Nanobody variants against a YlbF family regulator

The surface covered by this nanobody was a helical face of a YlbF family regulator from Bacillota. It mixed exposed aromatic and aliphatic side chains with many amides and a few charges.

Target sequence: MESFEVKVEKQLQVIYRKLEQTGLKERIQLAKEELNKDDVAFSLINQYNQLSQNPYDKAFQKVRLELFANPTFARYQTLLNEESALILEINHRLSKLTKKGNCHENH

Starting nanobody: QVQLQESGGGLVQPGGSLRLSCAASGSFSGLLAMGWYRQPPGKQREWVATINNAGITHYADSVKGRFAISRDNAKNTVYLQMNDLKPEDTAVYYCNANFVDPQSWGQGTQVTVSS

Predicted structure:
Amino acid sequence: MESFEVKVEKQLQVIYRKLEQTGLKERIQLAKEELNKDDVAFSLINQYNQLSQNPYDKAFQKVRLELFANPTFARYQTLLNEESALILEINHRLSKLTKKGNCHENH
Amino acid sequence: QVQLQESGGGLVQPGGSLRLSCAASGSFSGLLAMGWYRQPPGKQREWVATINNAGITHYADSVKGRFAISRDNAKNTVYLQMNDLKPEDTAVYYCNANFVDPQSWGQGTQVTVSS
Repeated sequence: MESFEVKVEKQLQVIYRKLEQTGLKERIQLAKEELNKDDVAFSLINQYNQLSQNPYDKAFQKVRLELFANPTFARYQTLLNEESALILEINHRLSKLTKKGNCHENH
Repeated sequence: QVQLQESGGGLVQPGGSLRLSCAASGSFSGLLAMGWYRQPPGKQREWVATINNAGITHYADSVKGRFAISRDNAKNTVYLQMNDLKPEDTAVYYCNANFVDPQSWGQGTQVTVSS
């Protein structure tokens, strides 16, 4: 009969394999490579870093909007957000498994 | 996230040279670029140079031809070779590591160019 810890480890391995099968890490790497070649995106990144000490300045706010609207930067950021959301969902499911029998926990 | 430690700053005469180093440690997953920024006395921080993961370099106009950024991936260290230094290059120099969001900054190293 399997221990609780072995059952948890098996669930982690299944989830990890599904994450790899979605190709998310490869999609992130490809988006990063496209971003590295985008001189406009990096010009905006450099300006963002230069101005970030004054976050309420209109020049910074304009650069921030332009950077986050840049297609290659936005695609990369979107994929990173998808990865973070998946990791949070995995951790949430694991937390529920360690709290056996709590059927009233809000999901 | 990475921790960054700058070194190599100091006092130098005009026309002299310095080499700044930025040693990085920690997790490099997601790192896009590393770069140098500087804050002159009484002024806002300004961009100096960037090197991205593809090895592409860019420079501010004020330093082109005088400064060279490079990276040693085996040592996780970025360098800024500064030649033909001028009094206007006087600033605290900061290393930056860009992971899109968040970014990491070093503590800074003082460069003073004076007679």

Residues are numbered sequentially along each chain, without an antibody numbering scheme. Every structure was predicted, and every outcome was computed from the modelled interface rather than measured. Each variant was compared with the parent sequence, meaning the best design up to that point.

Variant 1. N52I changed a CDR2 asparagine that hydrogen-bonded to the backbone of target Asn36 and lay against Asn36 and Phe42. The change was predicted to be severely damaging, and no reliable complex emerged. Isoleucine has no side-chain hydrogen-bond donor, so the loss of that anchor was a likely cause, perhaps compounded by its branched shape.

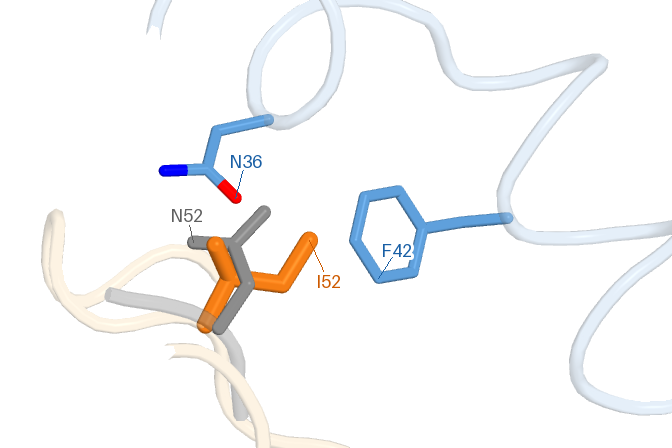
N52I overlaid on the parent's pose near Asn36 and Phe42, with the old side chain gray, the new one orange and target residues blue. These views use one predicted model apiece and draw its polar contacts as dashes; the discussion ignores those that don't recur across predictions.

Variant 2. I56R, V100A and D101G came together. In CDR2, Ile56 had only grazed target Asn36; in CDR3, Val100 had rested on target Phe73, while Asp101 had no lasting contact. This variant outperformed the start by a wide margin in silico and became the parent sequence. Arg56 formed a salt bridge with target Asp39. Ala100 met target Phe73 and Tyr76 and hydrogen-bonded through its backbone to Gln77, while Gly101 brushed the target only lightly. The hydrogen bond to target Ser52 passed from binder Arg45 to Gln103. Charge pairing and a closer CDR3 fit were both plausible contributors, though this comparison could not separate them.

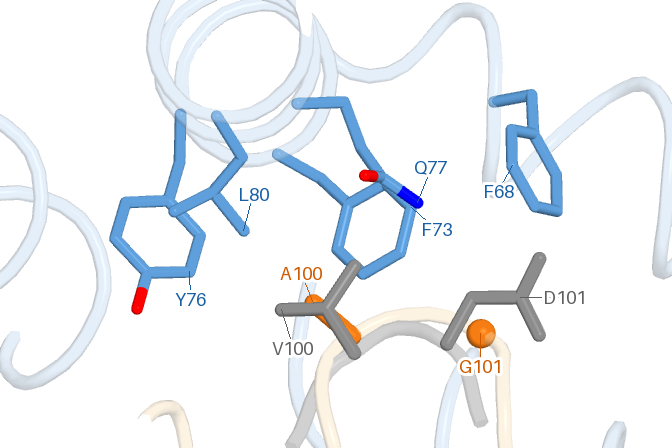
V100A and D101G beside target Phe68, Phe73, Tyr76 and Gln77.

Variant 3. A100V restored valine where alanine had touched target Phe73 and Tyr76 and made a backbone hydrogen bond to Gln77. The reversion underperformed in silico. Valine reached target Phe73, Tyr76, Gln77 and Leu80, but the backbone hydrogen bond disappeared, as did the bond from binder Gln103 to target Ser52. The smaller alanine probably let the loop sit in a better position.

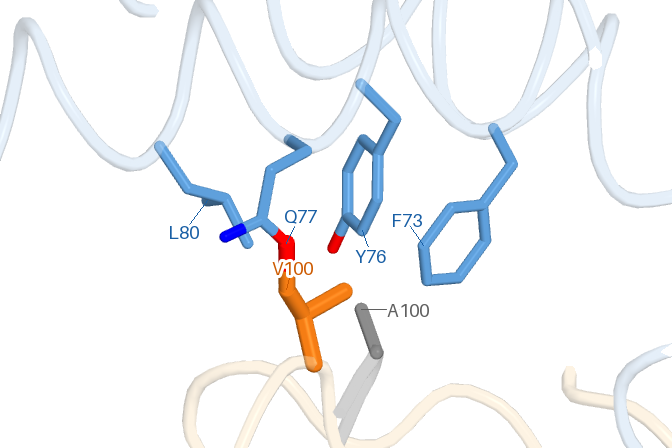
A100V among target Phe73, Tyr76, Gln77 and Leu80.

Variant 4. R56P replaced the arginine that paired with target Asp39. Heavy damage was predicted, with no dependable binding geometry. Proline removed the charge and also restricted the backbone, either of which could have unsettled CDR2.

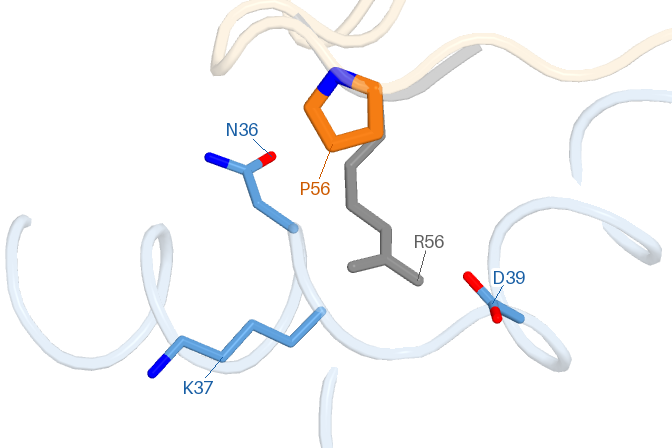
R56P overlaid on the parent's pose near target Asn36, Lys37 and Asp39.

Variant 5. A100W put the largest side chain at the CDR3 site that adjoined target Phe73, Tyr76 and Gln77. It was predicted to be damaging. Tryptophan lay against target Tyr48, Leu67, Phe68 and Phe73 and hydrogen-bonded to Gln77, and binder Arg56 gained contact with target Lys37. However, binder Gln103 lost its bond to target Ser52, and binder Trp105 left target Asn49. As with valine, extra bulk seemed to buy local packing at the expense of the surrounding fit.

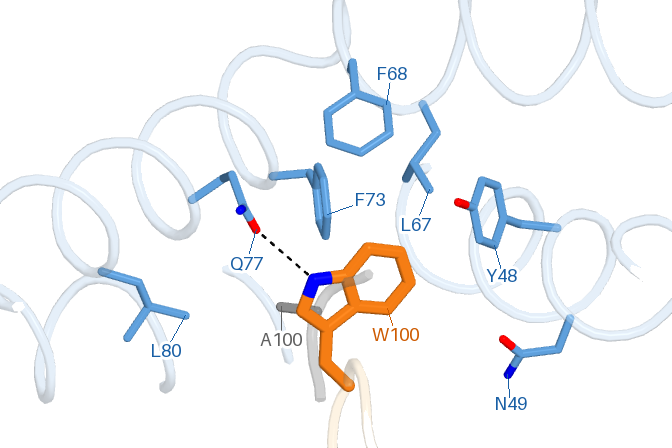
A100W with target Tyr48, Leu67, Phe68, Phe73 and Gln77.

Variant 6. R56N exchanged the salt-bridge partner of target Asp39 for a short, neutral amide. In silico, the variant underperformed badly. Asn56 hydrogen-bonded to the backbone of target Asn36, and binder Arg45 regained its bond to target Ser52. Neither apparently made up for the missing charge pair.

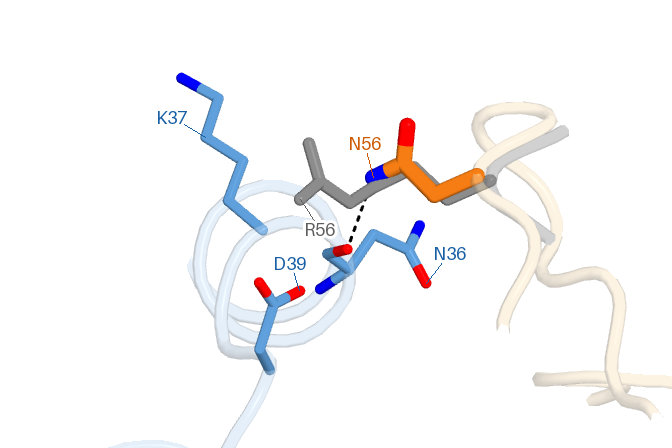
R56N beside target Asn36, Lys37 and Asp39.

Variant 7. R56K, N96R and A100V altered the binder's salt bridge to target Asp39, its CDR3 hydrogen bond to Asn49 and its contact with Phe73, Tyr76 and Gln77. The combination was predicted to be highly damaging and could not be placed reliably on the target. Valine had already carried a cost alone, and Arg96 may have been too long for its site. Whether lysine could stand in for Arg56 remained open.

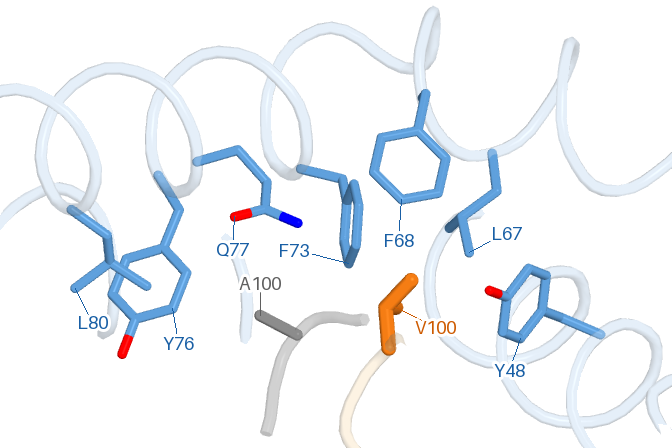
A100V overlaid on the parent's pose near target Phe73, Tyr76, Gln77 and Leu80.

Variant 8. H58N replaced a CDR2 histidine that hydrogen-bonded to target Asp39. The variant fell far short of the parent sequence in silico and yielded no convincing complex. Asparagine remained polar but was smaller, so it may have neither reached Asp39 nor covered the nearby surface.

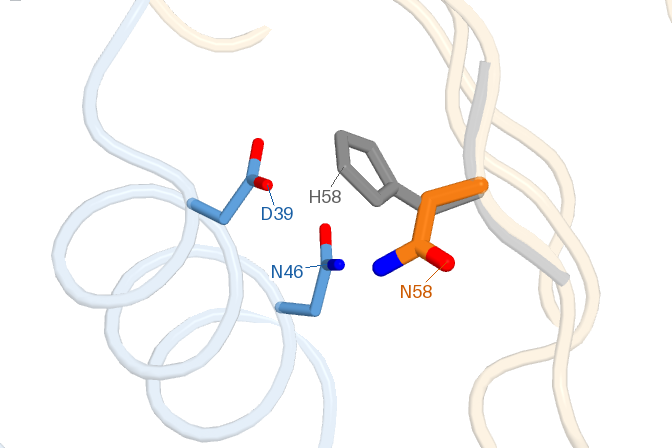
H58N overlaid on the parent's pose near target Asp39 and Asn46.

Variant 9. R56I returned the starting residue to the position that paired with target Asp39. This was predicted to be damaging. Isoleucine only skimmed target Asn36 and Lys37, so the reversion showed that arginine contributed in its own right, probably through its charge and reach. The contacts did not explain why isoleucine cost less than asparagine.

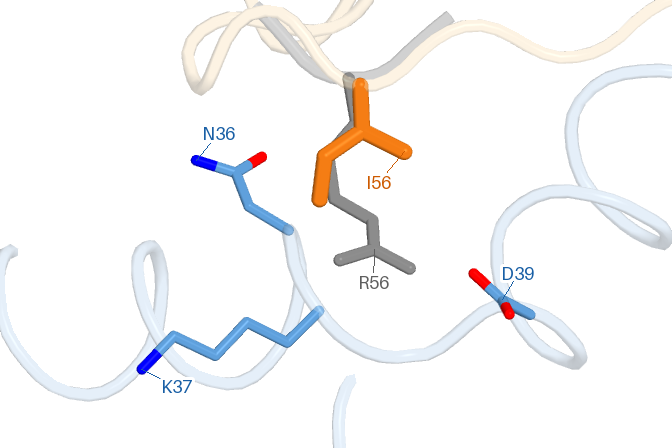
R56I near target Asn36, Lys37 and Asp39.

Variant 10. L32S shortened a CDR1 leucine that nestled against target Leu35 and Tyr76. Substantial damage was predicted, and the binder found no well-defined position. A small hydroxyl side chain probably left this hydrophobic patch uncovered.

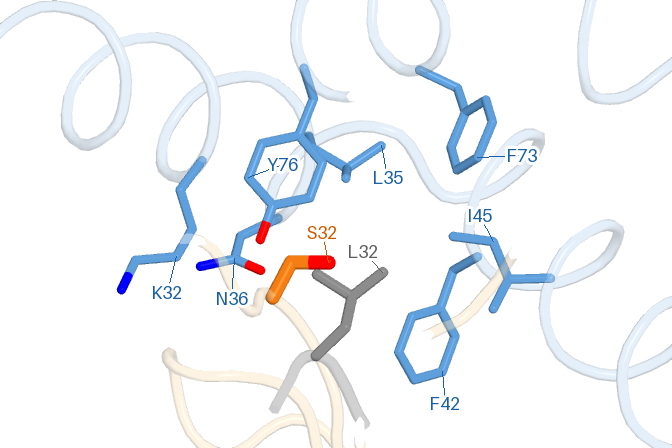
L32S with target Leu35, Ile45, Phe73 and Tyr76.

Variant 11. L31S, L32E and N98D were combined. Binder Leu31 had made a backbone hydrogen bond to target Lys32, Leu32 had covered target Leu35 and Tyr76, and Asn98 had hydrogen-bonded to target Asn49. The set underperformed severely in silico, leaving no trustworthy complex. Placing glutamate on a hydrophobic patch was a likely penalty, consistent with the serine result, but the other changes could also have contributed.

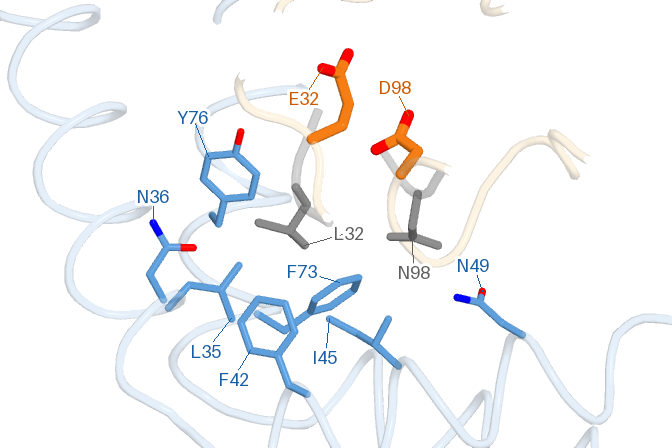
L32E and N98D overlaid on the parent's pose near target Leu35, Asn49 and Tyr76.

Variant 12. H58L put an aliphatic side chain in place of the histidine bonded to target Asp39. The change was predicted to be advantageous, and this variant became the parent sequence. Leu58 settled against target Phe42 and Asn46. Binder Thr50 also gained packing with target Phe42, Leu32 with Ile45, and Trp47 with Gln50, while a few contacts lapsed, including that of binder Ala33 with Phe42. The histidine's hydrogen bond was thus dispensable. Taken with the asparagine result, this suggested that the site rewarded nonpolar bulk, with Arg56 still there to satisfy target Asp39.

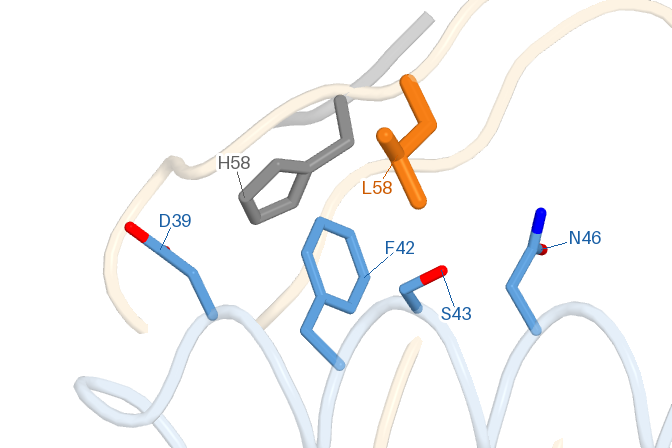
H58L beside target Asp39, Phe42, Ser43 and Asn46.

Variant 13. T50V, L58V and N96F changed two CDR2 residues lying on target Phe42 and Asn46, and a CDR3 residue hydrogen-bonded to Asn49. Thr50 had also hydrogen-bonded to target Asn46. Together the changes were predicted to be very damaging, with no credible docked arrangement. They removed two hydrogen-bonding side chains and shortened a packing one, so no single cause could be assigned.

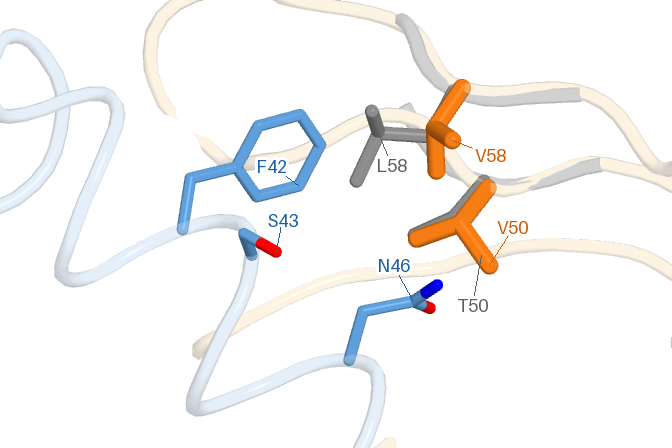
L58V and T50V near target Phe42, Ser43 and Asn46.

Variant 14. L31I, N53G and N98Q touched all three binder loops. Leu31 had bonded through its backbone to target Lys32, and Asn53 had grazed Lys32 and Asn36. Asn98 had hydrogen-bonded to the backbone of target Ile45 and leaned on Asn49. The set was predicted to be tolerated, finishing about level with the parent sequence, and was not kept. Ile31 preserved the backbone bond, and Gly53 stayed marginal. Gln98 hydrogen-bonded to target Asn49, while binder Tyr37 and Asn96 lost their bonds to it. One amide may have partly compensated for the other partners.

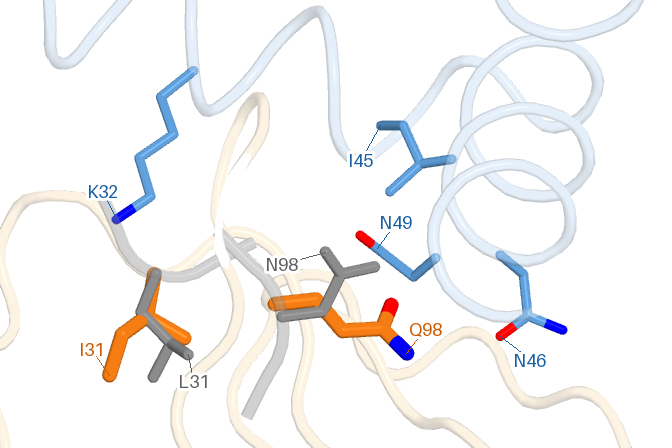
N98Q and L31I with target Lys32, Ile45, Asn46 and Asn49.

Variant 15. N53G alone removed the CDR2 side chain that lightly touched target Lys32 and Asn36. It made no appreciable difference in silico, and the parent sequence stayed. Glycine still brushed Asn36, suggesting that the asparagine side chain had added little.

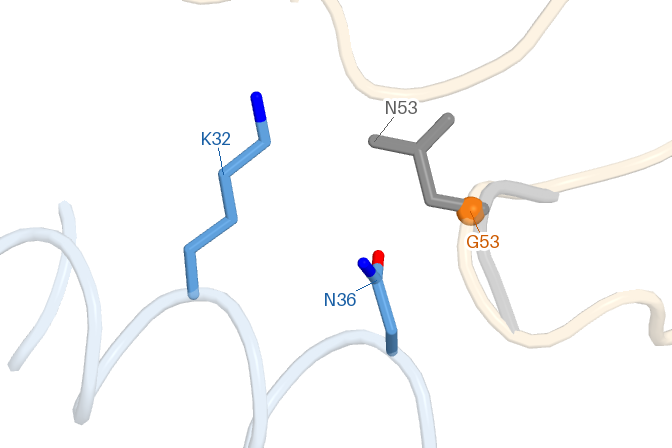
N53G near target Lys32 and Asn36.

Variant 16. L32R, L58F and Q103T replaced the binder leucine on target Ile45 and Tyr76, the leucine on Phe42 and Asn46, and a CDR3 glutamine hydrogen-bonded to Asn49 and Ser52. This variant greatly underperformed in silico, and its placement was unresolved. A charge on the hydrophobic patch, crowding by phenylalanine and the shorter reach of threonine were all possible causes.

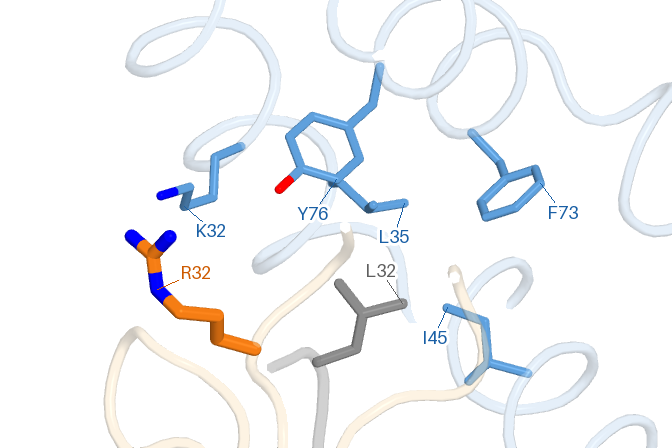
L32R among target Lys32, Leu35, Ile45, Phe73 and Tyr76.

Variant 17. A33Y enlarged a CDR1 alanine that had only slight contact with target Phe42. The larger residue was predicted to be damaging. Tyrosine lay against target Phe42 and Ile45 and hydrogen-bonded to Asn49. Meanwhile, binder Tyr37 lost its bond to Asn49 and its packing on Gln50, and binder Thr50 lost packing on Asn46. The ring appeared to displace established framework and CDR2 contacts.

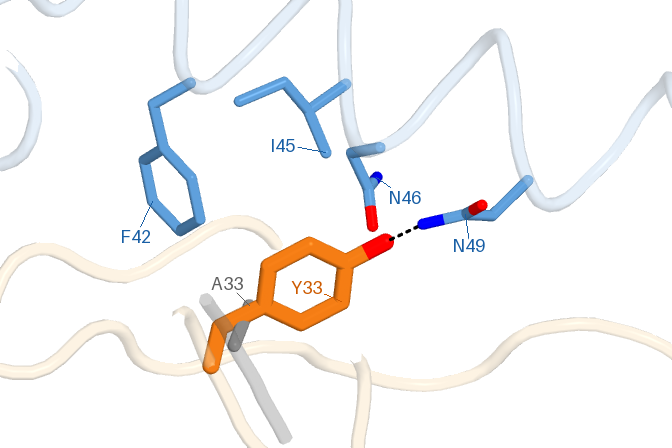
A33Y with target Phe42, Ile45, Asn46 and Asn49.

Variant 18. G30Y, N52M and T57V were made together. Binder Gly30 had skirted target Lys32 and Tyr76, and Thr57 had skirted Phe42, while Asn52 had bonded to the Asn36 backbone and rested on Phe42. The predicted damage was severe, and no reliable complex formed in the model. Losing the Asn52 amide echoed the first variant, although the other changes were never tested separately.

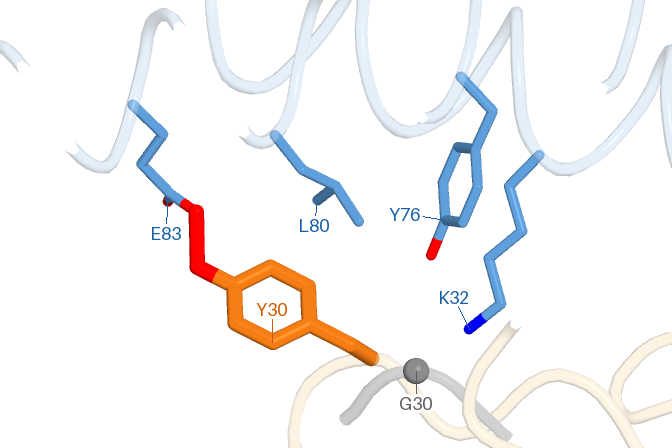
G30Y near target Lys32, Tyr76, Leu80 and Glu83.

Variant 19. S29F, N98Q and A100P changed a CDR1 serine with no persistent contact, the asparagine at target Ile45 and Asn49, and the alanine on Phe73. The variant underperformed the parent sequence in silico. Phe29 reached target Leu80, Gln98 lay against Asn49 without a hydrogen bond, and Pro100 met Phe73 and Gln77, with a backbone bond to Tyr48. Binder Leu31 and Arg56 lost their hydrogen bonds to target Lys32 and the Lys37 backbone, respectively. A shifted fit may have outweighed the new packing, but no one change could be blamed.

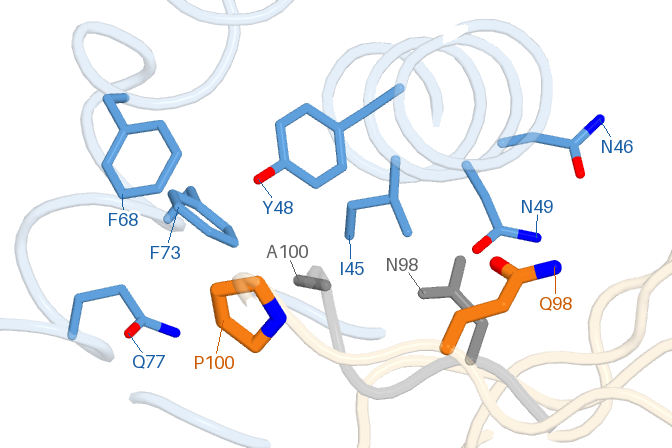
A100P and N98Q with target Ile45, Tyr48, Asn49, Phe73 and Gln77.

The best design overall was variant 12, carrying I56R, H58L, V100A and D101G. It far outperformed the start in silico, and its interface was predicted with confidence.

Final nanobody: QVQLQESGGGLVQPGGSLRLSCAASGSFSGLLAMGWYRQPPGKQREWVATINNAGRTLYADSVKGRFAISRDNAKNTVYLQMNDLKPEDTAVYYCNANFAGPQSWGQGTQVTVSS

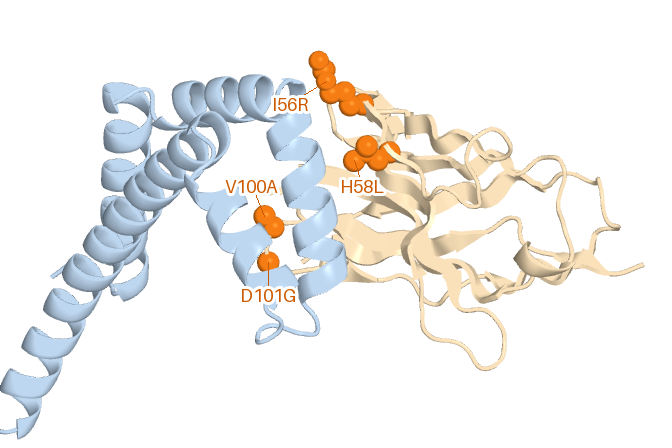
The final complex, with the target pale blue, the binder pale orange and side chains that differ from the start shown as orange spheres.

For this target, the predictions favored a CDR2 with arginine at 56 to pair with target Asp39, leucine at 58 to cover Phe42 and Asn46, and asparagine at 52 to bond to the Asn36 backbone. They also favored leucine at binder position 32, against target Ile45 and Tyr76, and a small alanine at 100, beside Phe73. Binder Tyr37, Asn96 and Gln103 supplied hydrogen bonds to target Asn49, as Thr50 did to Asn46 and Asn98 to the Ile45 backbone, though none was changed alone. Position 53 accepted glycine, and position 31 accepted isoleucine within a combination.

The predictions weighed against polar or charged residues at binder position 32, neutral ones at 56, asparagine at 58 and loss of the amide at 52. They also disfavored extra bulk at 33 and 100, where new contacts came at the cost of existing ones.